Scientist: The target is a STAS domain-containing protein from Actinomycetota, possibly just one domain of it: MVDFHDEPPFLRCSGDEDRTTQSRRRRALSRALRARGELVVDLSELAWADASLMLDLMMVARRLRQVGHGMVLRGAQPQIARLIELVGLHRLPGVRVEPAPA

The starting binder is this nanobody: EVQLVESGGGLVQAGGSLRLFCAASGFTISDYSIAWLRQAPGKRREWVALIDPDGDTQYAKSVKDRFTISRDNAKNTVSLQMNSLKPEDTAIYFCAKQDVSVDGGRGSWGQGTQVTVSS

Co-folded model of the target and the binder:
Amino acid sequence: MVDFHDEPPFLRCSGDEDRTTQSRRRRALSRALRARGELVVDLSELAWADASLMLDLMMVARRLRQVGHGMVLRGAQPQIARLIELVGLHRLPGVRVEPAPA
Amino acid sequence: EVQLVESGGGLVQAGGSLRLFCAASGFTISDYSIAWLRQAPGKRREWVALIDPDGDTQYAKSVKDRFTISRDNAKNTVSLQMNSLKPEDTAIYFCAKQDVSVDGGRGSWGQGTQVTVSS
């Protein structure tokens, strides 16, 4: 499940997100593209993902950067953190990572 | 074809031990991060353990110090040693391969193996 909330811009990812769920997240991502500030992406309830979610988040991060907004990746569990590292999402300009709470 | 097959599940008494196996075909298991996840009836799938290509391991807090993930490169398998099992560990256990592919993930995770812990 991927949900967007405005005020402040907030994208929650939960459950399993892969290529089979890609069409279901398009509306939330489309709304995130129009965020008027830094986008927080809450990954704390995301159990598993494939690269399709990461590539979508990278596209959002690049587009937000073009209008001067950053992206914060918050709360990724280790299996998601490894995927973020593998695809290089954390290295994109304007993207920063907040670790999961201890 | 890329494939992961879980095995080793069964019925065990609380406090007992069980070892799960994840056999890979169509790829070299040591080239990827491999995870165990589990899903109890009526609950969301949760992450359990991860081993990366360098052999570093990570565990969910609920299983840390009771479960051990390991890899056997010669057999192209990953295993999960589960000790001090509790009824709350009852679930279908899945192993999953992590990569950058978006090709529909047919080999991204297997069909699962049932673990039932009785009191």

How does it sit?

Colleague: All structures and binding outcomes here are computed, with no measurement behind them. Numbering runs sequentially along each chain, without an antibody scheme.

The binder's Ala35, Leu37, Ala96, Gln98 and Trp109 gather around target Trp48, while its Trp47, Leu50 and Gln58 cover target Pro78 and Gln79. In the binder's CDR3 loop, Gln98 also meets target Arg82 and Leu83 and hydrogen-bonds to the backbone of target Gln79. Binder Val100 rests against target Leu86 and Val87. Binder Val102 lies on target Ala51 and Ser52, with its backbone hydrogen-bonded to target Arg19. The binder's framework residues Arg44 and Arg45 form salt bridges with target Glu45 and Asp16, respectively.

Scientist: Would the binder mutations p.Asp52Trp + p.Val102Thr tighten or loosen that grip?

Colleague: Loosen it, the prediction says. Binder Trp52, in CDR2, leans on target Arg82, but the more polar Thr102 only grazes target Ala51 and Leu55, losing valine's packing and the backbone hydrogen bond. That loss may outweigh the gain. The starting sequence remains the working design, our basis for comparison.

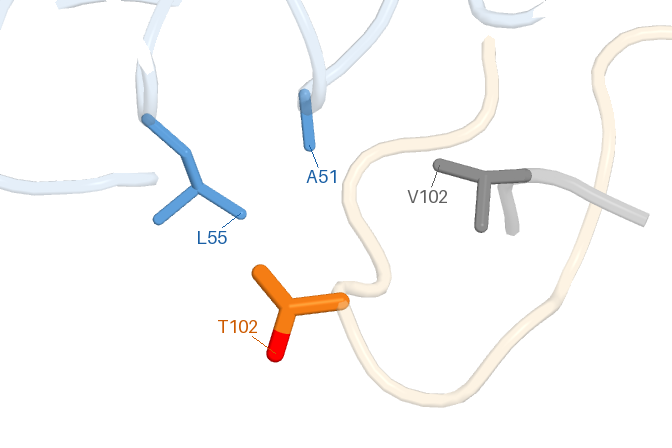
The p.Val102Thr site near target Ala51 and Leu55, with the old binder laid onto the new pose, the old side chain gray, the new one orange and target residues blue. These views use one predicted model apiece and draw its polar contacts as dashes; the description keeps to bonds found in a majority of the models.

Scientist: Is the effect of p.Lys97Leu on affinity positive, negative, or null?

Colleague: Negative, as modelled. Either side chain at this CDR3 position only brushes target Trp48, yet binder Leu37, Gln98 and Val102 lose their packing against target Ala47, Arg82 and Ala51, respectively. Perhaps the lysine helps set the loop's shape.

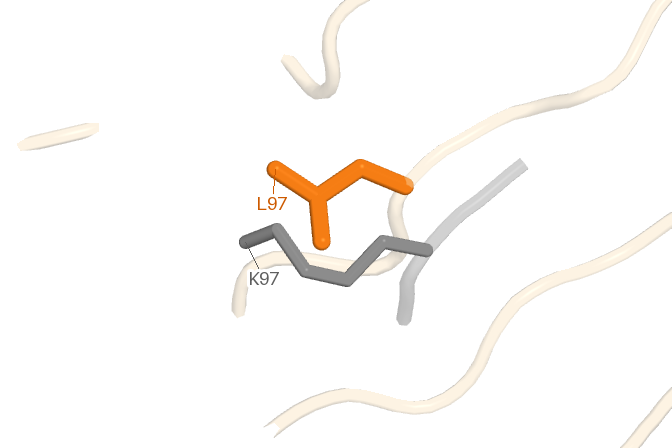
A close-up of p.Lys97Leu, with no target residue near enough to draw.

Scientist: Is p.Ser101Asn + p.Val102Thr + p.Arg106Thr worth pursuing for binding?

Colleague: No, it is predicted to bind worse. Binder positions 101 and 106 make only glancing contact before and after. Thr102 shifts from target Ala51 and Ser52 to Leu55 and loses the backbone bond to target Arg19. That could be the cost, though the three mutations aren't separated.

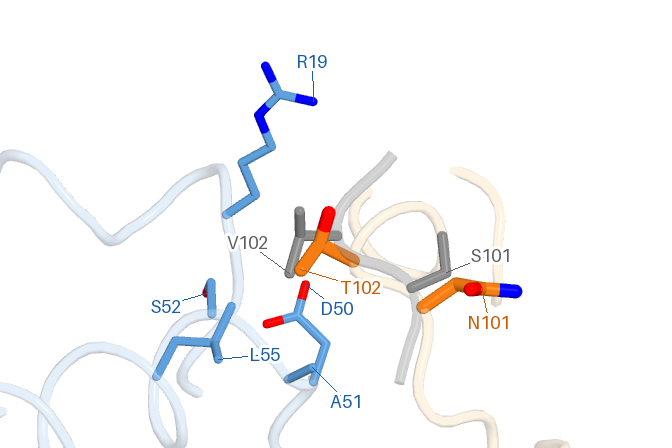
The p.Ser101Asn + p.Val102Thr sites with target Arg19, Asp50, Ala51, Ser52 and Leu55.

Scientist: Would p.Asp52Asn + p.Gly107Ser strengthen or weaken the hold?

Colleague: Strengthen it, by prediction, so this becomes the working design. The mutated residues' contacts don't explain why: Asn52 skims target Arg82 as aspartate does, and position 107 has no steady partner either way. Binder Gln98 even loses its packing on target Arg82. Serine may restrain a loop that glycine leaves flexible.

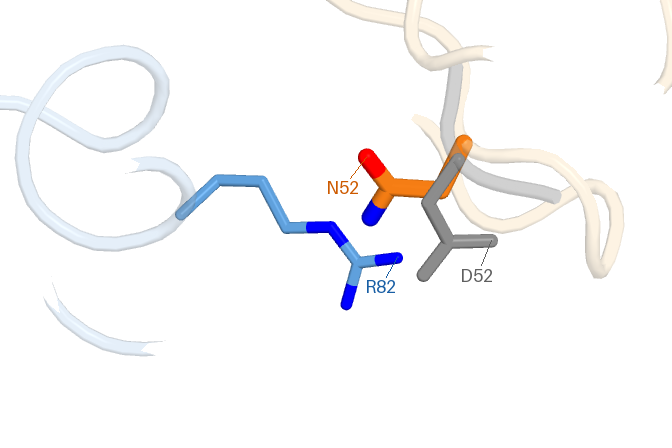
The p.Asp52Asn site beside target Arg82.

Scientist: Is p.Gln98Phe + p.Val100Asn positive, negative, or null for affinity?

Colleague: Strongly negative in the prediction, with no reliable placement of the binder. In the working design, Gln98 fits against target Trp48 and Leu83 and bonds to the target's Gln79 backbone, while Val100 covers target Leu86. Phenylalanine's side chain cannot hydrogen-bond that way, and asparagine is a polar partner for leucine, so either could hurt.

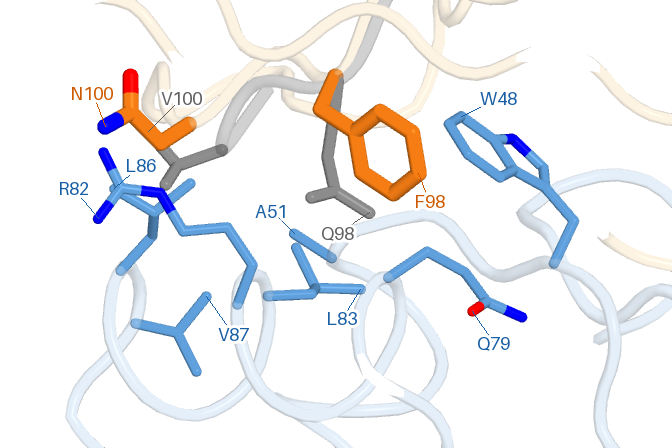
The p.Gln98Phe + p.Val100Asn variant laid onto the earlier pose, near target Trp48, Gln79, Leu83 and Leu86.

Scientist: Does p.Leu50Thr + p.Ala96Leu + p.Ser101Val merit pursuing?

Colleague: No, its expected binding is weaker. Binder Leu50 covers target Pro78 and Gln79, whereas the shorter threonine hardly reaches the latter. Leu96 keeps alanine's contact with target Trp48, and Val101 loses serine's light touch on target Asp50 and Ala51. This design alone can't divide the blame.

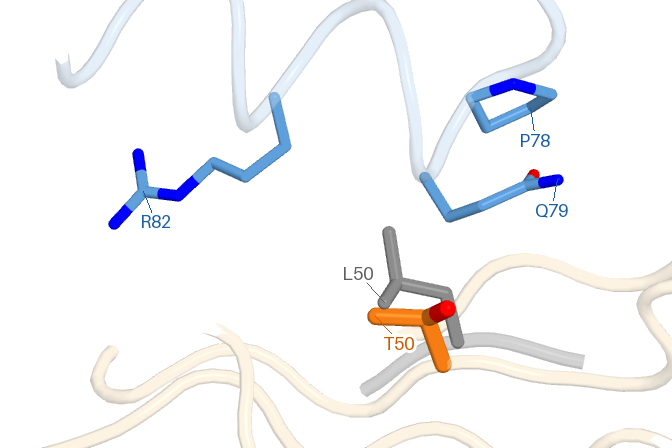
The p.Leu50Thr site with target Pro78, Gln79 and Arg82.

Scientist: Would p.Ser101Val alone tighten or loosen the grip?

Colleague: Loosen it, as computed. The faint contact with target Asp50 and Ala51 disappears again, and binder Leu37 comes off target Ala47. A small polar residue may suit this spot better than branched, nonpolar valine, which could also contribute to the previous result.

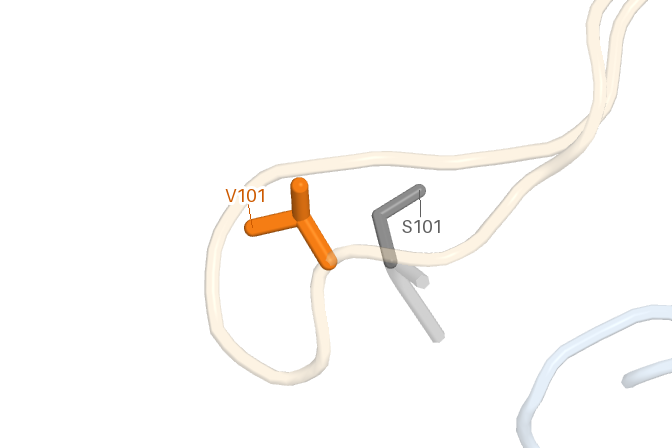
A close-up of p.Ser101Val, with no target residue within drawing range.

Scientist: Which way does p.Asn52Asp + p.Val102Gln move affinity, if at all?

Colleague: Down, in the prediction. The restored Asp52 still only grazes target Arg82. Binder Gln102 reaches target Leu55 but abandons valine's place on target Ala51 and Ser52, and binder Leu50 loses its packing on target Gln79. Those losses plausibly matter, though the reversion may too.

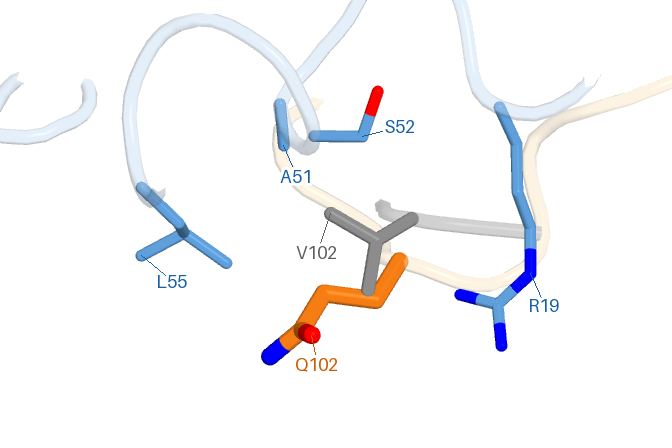
The p.Val102Gln site with target Arg19, Ala51, Ser52 and Leu55.

Scientist: Is p.Leu50Tyr + p.Gln98Arg + p.Ser101Gly worth taking further?

Colleague: No, it is predicted to bind far worse, and there is no trustworthy pose to read. Tyrosine may crowd target Pro78 and Gln79, arginine brings length and charge to glutamine's place beside target Trp48, and glycine may slacken the loop.

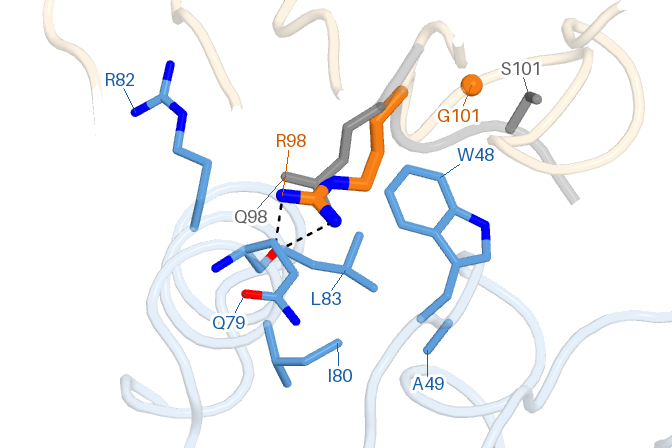
The p.Gln98Arg + p.Ser101Gly sites with target Trp48, Gln79, Arg82 and Leu83.

Scientist: Would p.Val100Trp + p.Gly104Tyr make the grip tighter or looser?

Colleague: Much looser, as modelled, with the binder's position left uncertain. In the working design, Val100 sits on target Leu86 and Gly104 just brushes target Arg19. Two large rings may not fit, or the loop may need glycine's flexibility.

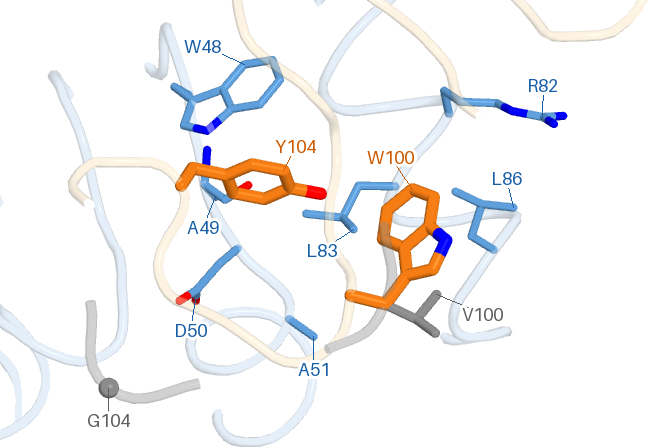
The p.Val100Trp + p.Gly104Tyr variant laid onto the earlier pose, near target Trp48, Ala51, Leu83 and Leu86.

Scientist: Is the effect of p.Ala96Trp + p.Lys97Leu + p.Arg106Ile positive, negative, or null?

Colleague: Very negative for computed affinity, and no dependable pose emerges. In the current working design, Arg106 forms salt bridges with target Asp16 and Asp18, which isoleucine cannot make. Binder Trp96 may collide with target Trp48, and p.Lys97Leu is already unfavorable alone.

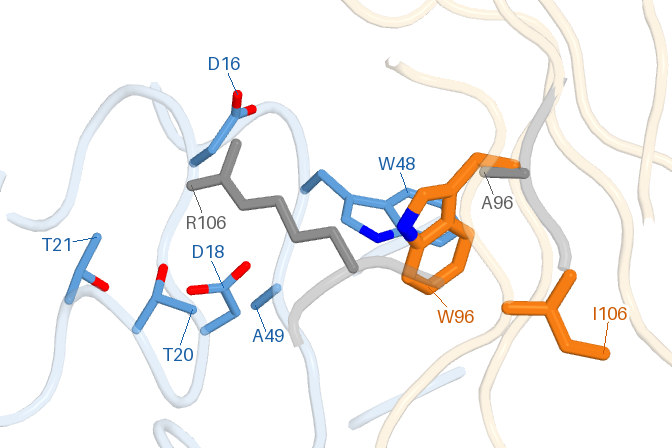
The p.Ala96Trp + p.Arg106Ile sites laid onto the earlier pose, near target Asp16, Asp18 and Trp48.

Scientist: Is p.Gln98Tyr + p.Arg106Asn one to pursue for binding?

Colleague: No, predicted binding is far weaker, with no convincing placement. Neutral Asn106 cannot keep those salt bridges, and bulky Tyr98 probably disrupts glutamine's fit against target Trp48 and the target's Gln79 backbone. Either could be responsible.

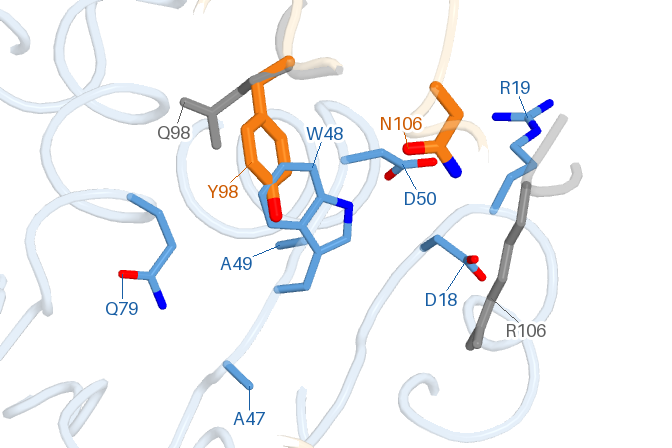
The p.Gln98Tyr + p.Arg106Asn variant laid onto the earlier pose, near target Asp18, Arg19, Trp48 and Gln79.

Scientist: Would p.Asn52Val + p.Ala96Met firm up or loosen the hold?

Colleague: Loosen it, according to the prediction. Binder position 52 still skims target Arg82, and Met96 lies against target Trp48 as alanine does, so the contacts offer no explanation. Crowding by the longer methionine is one guess.

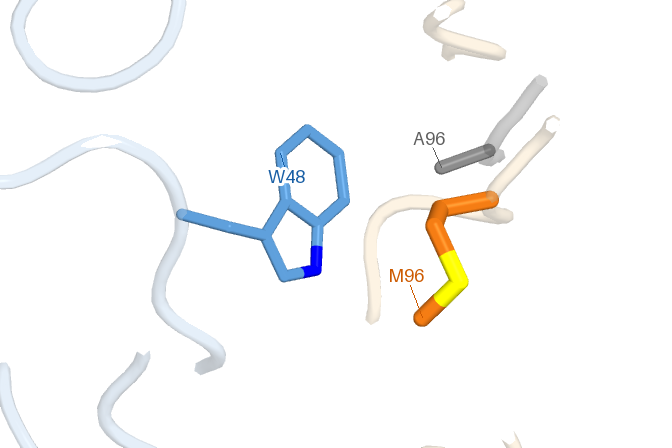
The p.Ala96Met site beside target Trp48.

Scientist: What is the effect of p.Gln58His + p.Val100Ala + p.Val102Tyr on affinity?

Colleague: Positive, as predicted, and all three enter the working design. His58 keeps the contact with target Pro78, and Ala100 the one with target Leu86. Binder Tyr102 leaves target Ala51 but spreads across target Arg19, Ser52 and Leu55, and hydrogen-bonds to target Gln22. A broad ring with a polar tip seems suited to this mixed helical surface, although its contribution isn't isolated.

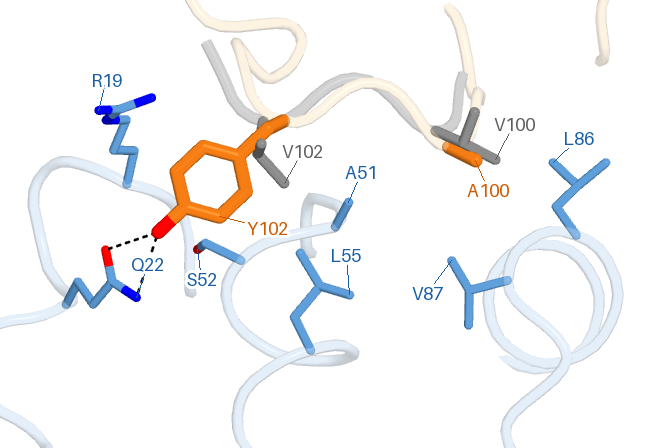
The p.Val100Ala + p.Val102Tyr sites with target Arg19, Gln22, Ser52, Leu55 and Leu86.

Scientist: Is p.Gln98Asn + p.Tyr102Leu worth pursuing?

Colleague: No, it is expected to bind worse. The shorter Asn98 retains target Trp48 and the bond to the target's Gln79 backbone, but loses target Leu83. Leu102 settles on target Ala51 and Leu55, giving up tyrosine's contacts with target Arg19, Gln22 and Ser52. Both positions may suffer from reduced reach.

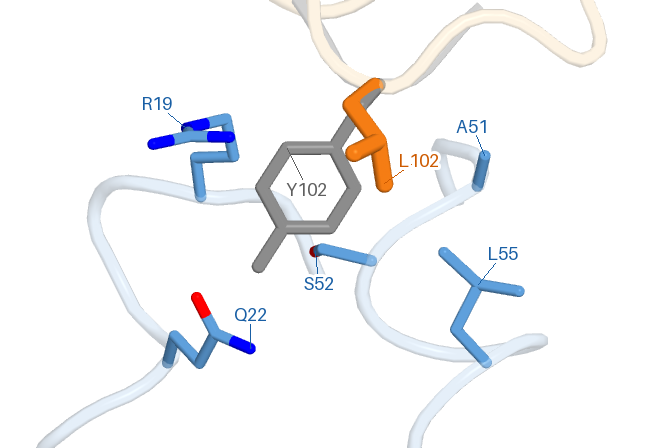
The p.Tyr102Leu site with target Arg19, Gln22, Ala51, Ser52 and Leu55.

Scientist: Would p.Pro53Trp + p.Ala96Trp tighten or loosen the grip?

Colleague: Loosen it greatly, in the prediction, which cannot place the binder with confidence. Binder Pro53 hardly meets target Arg82, though it may shape CDR2. Binder Ala96 lies directly against target Trp48, where there is probably no room for another tryptophan.

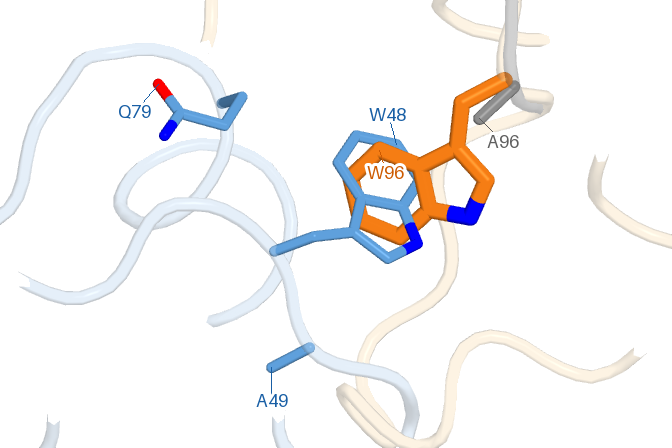
The p.Ala96Trp site laid onto the earlier pose, near target Trp48, Ala49 and Gln79.

Scientist: Is p.Asp103Tyr positive, negative, or null for affinity?

Colleague: Positive, as computed, so it joins the working design. Binder Asp103 has no lasting target contact, and tyrosine only brushes target Arg19, too little to explain the gain. Removing the charge or adding the ring might help CDR3 settle.

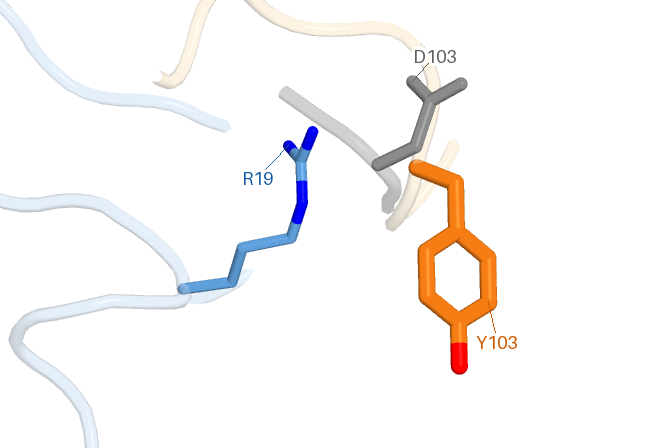
The p.Asp103Tyr site beside target Arg19.

Scientist: Is p.Leu50Gln + p.Asp99Ser worth carrying forward?

Colleague: No, its modelled binding is weaker. Binder Gln50 keeps target Gln79 but loses target Pro78, and binder Trp47 comes off target Gln77. Position 99 only grazes target Ala51 and Leu83 either way. Nonpolar leucine probably suits the proline ring better, though losing Asp99 could matter indirectly.

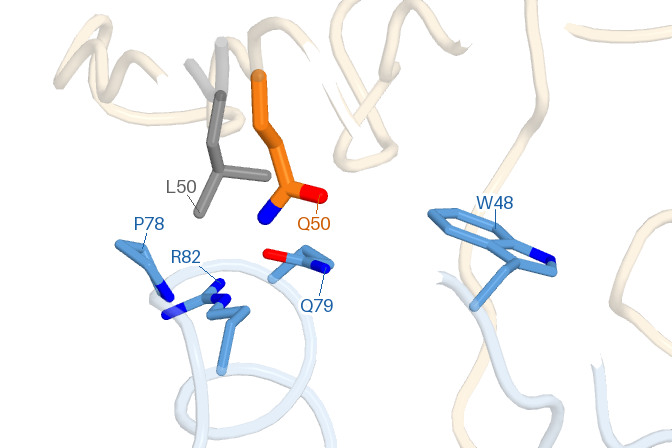
The p.Leu50Gln site with target Trp48, Pro78, Gln79 and Arg82.

Scientist: Which design comes out best overall?

Colleague: The one carrying p.Asp52Asn + p.Gln58His + p.Val100Ala + p.Val102Tyr + p.Asp103Tyr + p.Gly107Ser. It has a confidently modelled interface and is predicted to bind far better than the start: EVQLVESGGGLVQAGGSLRLFCAASGFTISDYSIAWLRQAPGKRREWVALINPDGDTHYAKSVKDRFTISRDNAKNTVSLQMNSLKPEDTAIYFCAKQDASYYGGRSSWGQGTQVTVSS

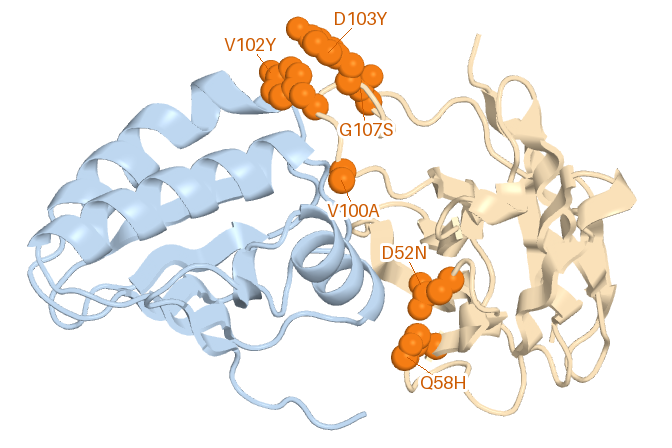
The whole final complex, with the target pale blue, the binder pale orange and side chains that differ from the start as orange spheres.

Scientist: So what does this target want from a binder?

Colleague: The predictions favor a close fit around target Trp48, built from binder Ala35, Leu37, Ala96, Gln98 and Trp109. Position 96 seems best kept small, and glutamine at 98 combines a bond to the target backbone with enough reach for target Leu83. Binder Trp47, Leu50 and His58 cover the helix around target Pro78, with nonpolar leucine preferred at 50.

In CDR3, they favor a small nonpolar residue at 100 facing target Leu86, serine at 101, and tyrosines at 102 and 103. Polar contacts complete the final interface: binder Ser33 bonds to target Arg82, binder Arg45 and Trp109 to target Asp16, and binder Ser107 and the Gly105 backbone to target Arg19.

They disfavor designs that add bulk at binder positions 96, 98 or 100, or replace Leu50, Lys97, Ser101 or Arg106. Only p.Lys97Leu, p.Ser101Val and p.Asp103Tyr appear alone, so the other preferences are inferred from combinations. All three shift predicted binding while scarcely meeting the target, which suggests that the loop's shape matters alongside its contacts.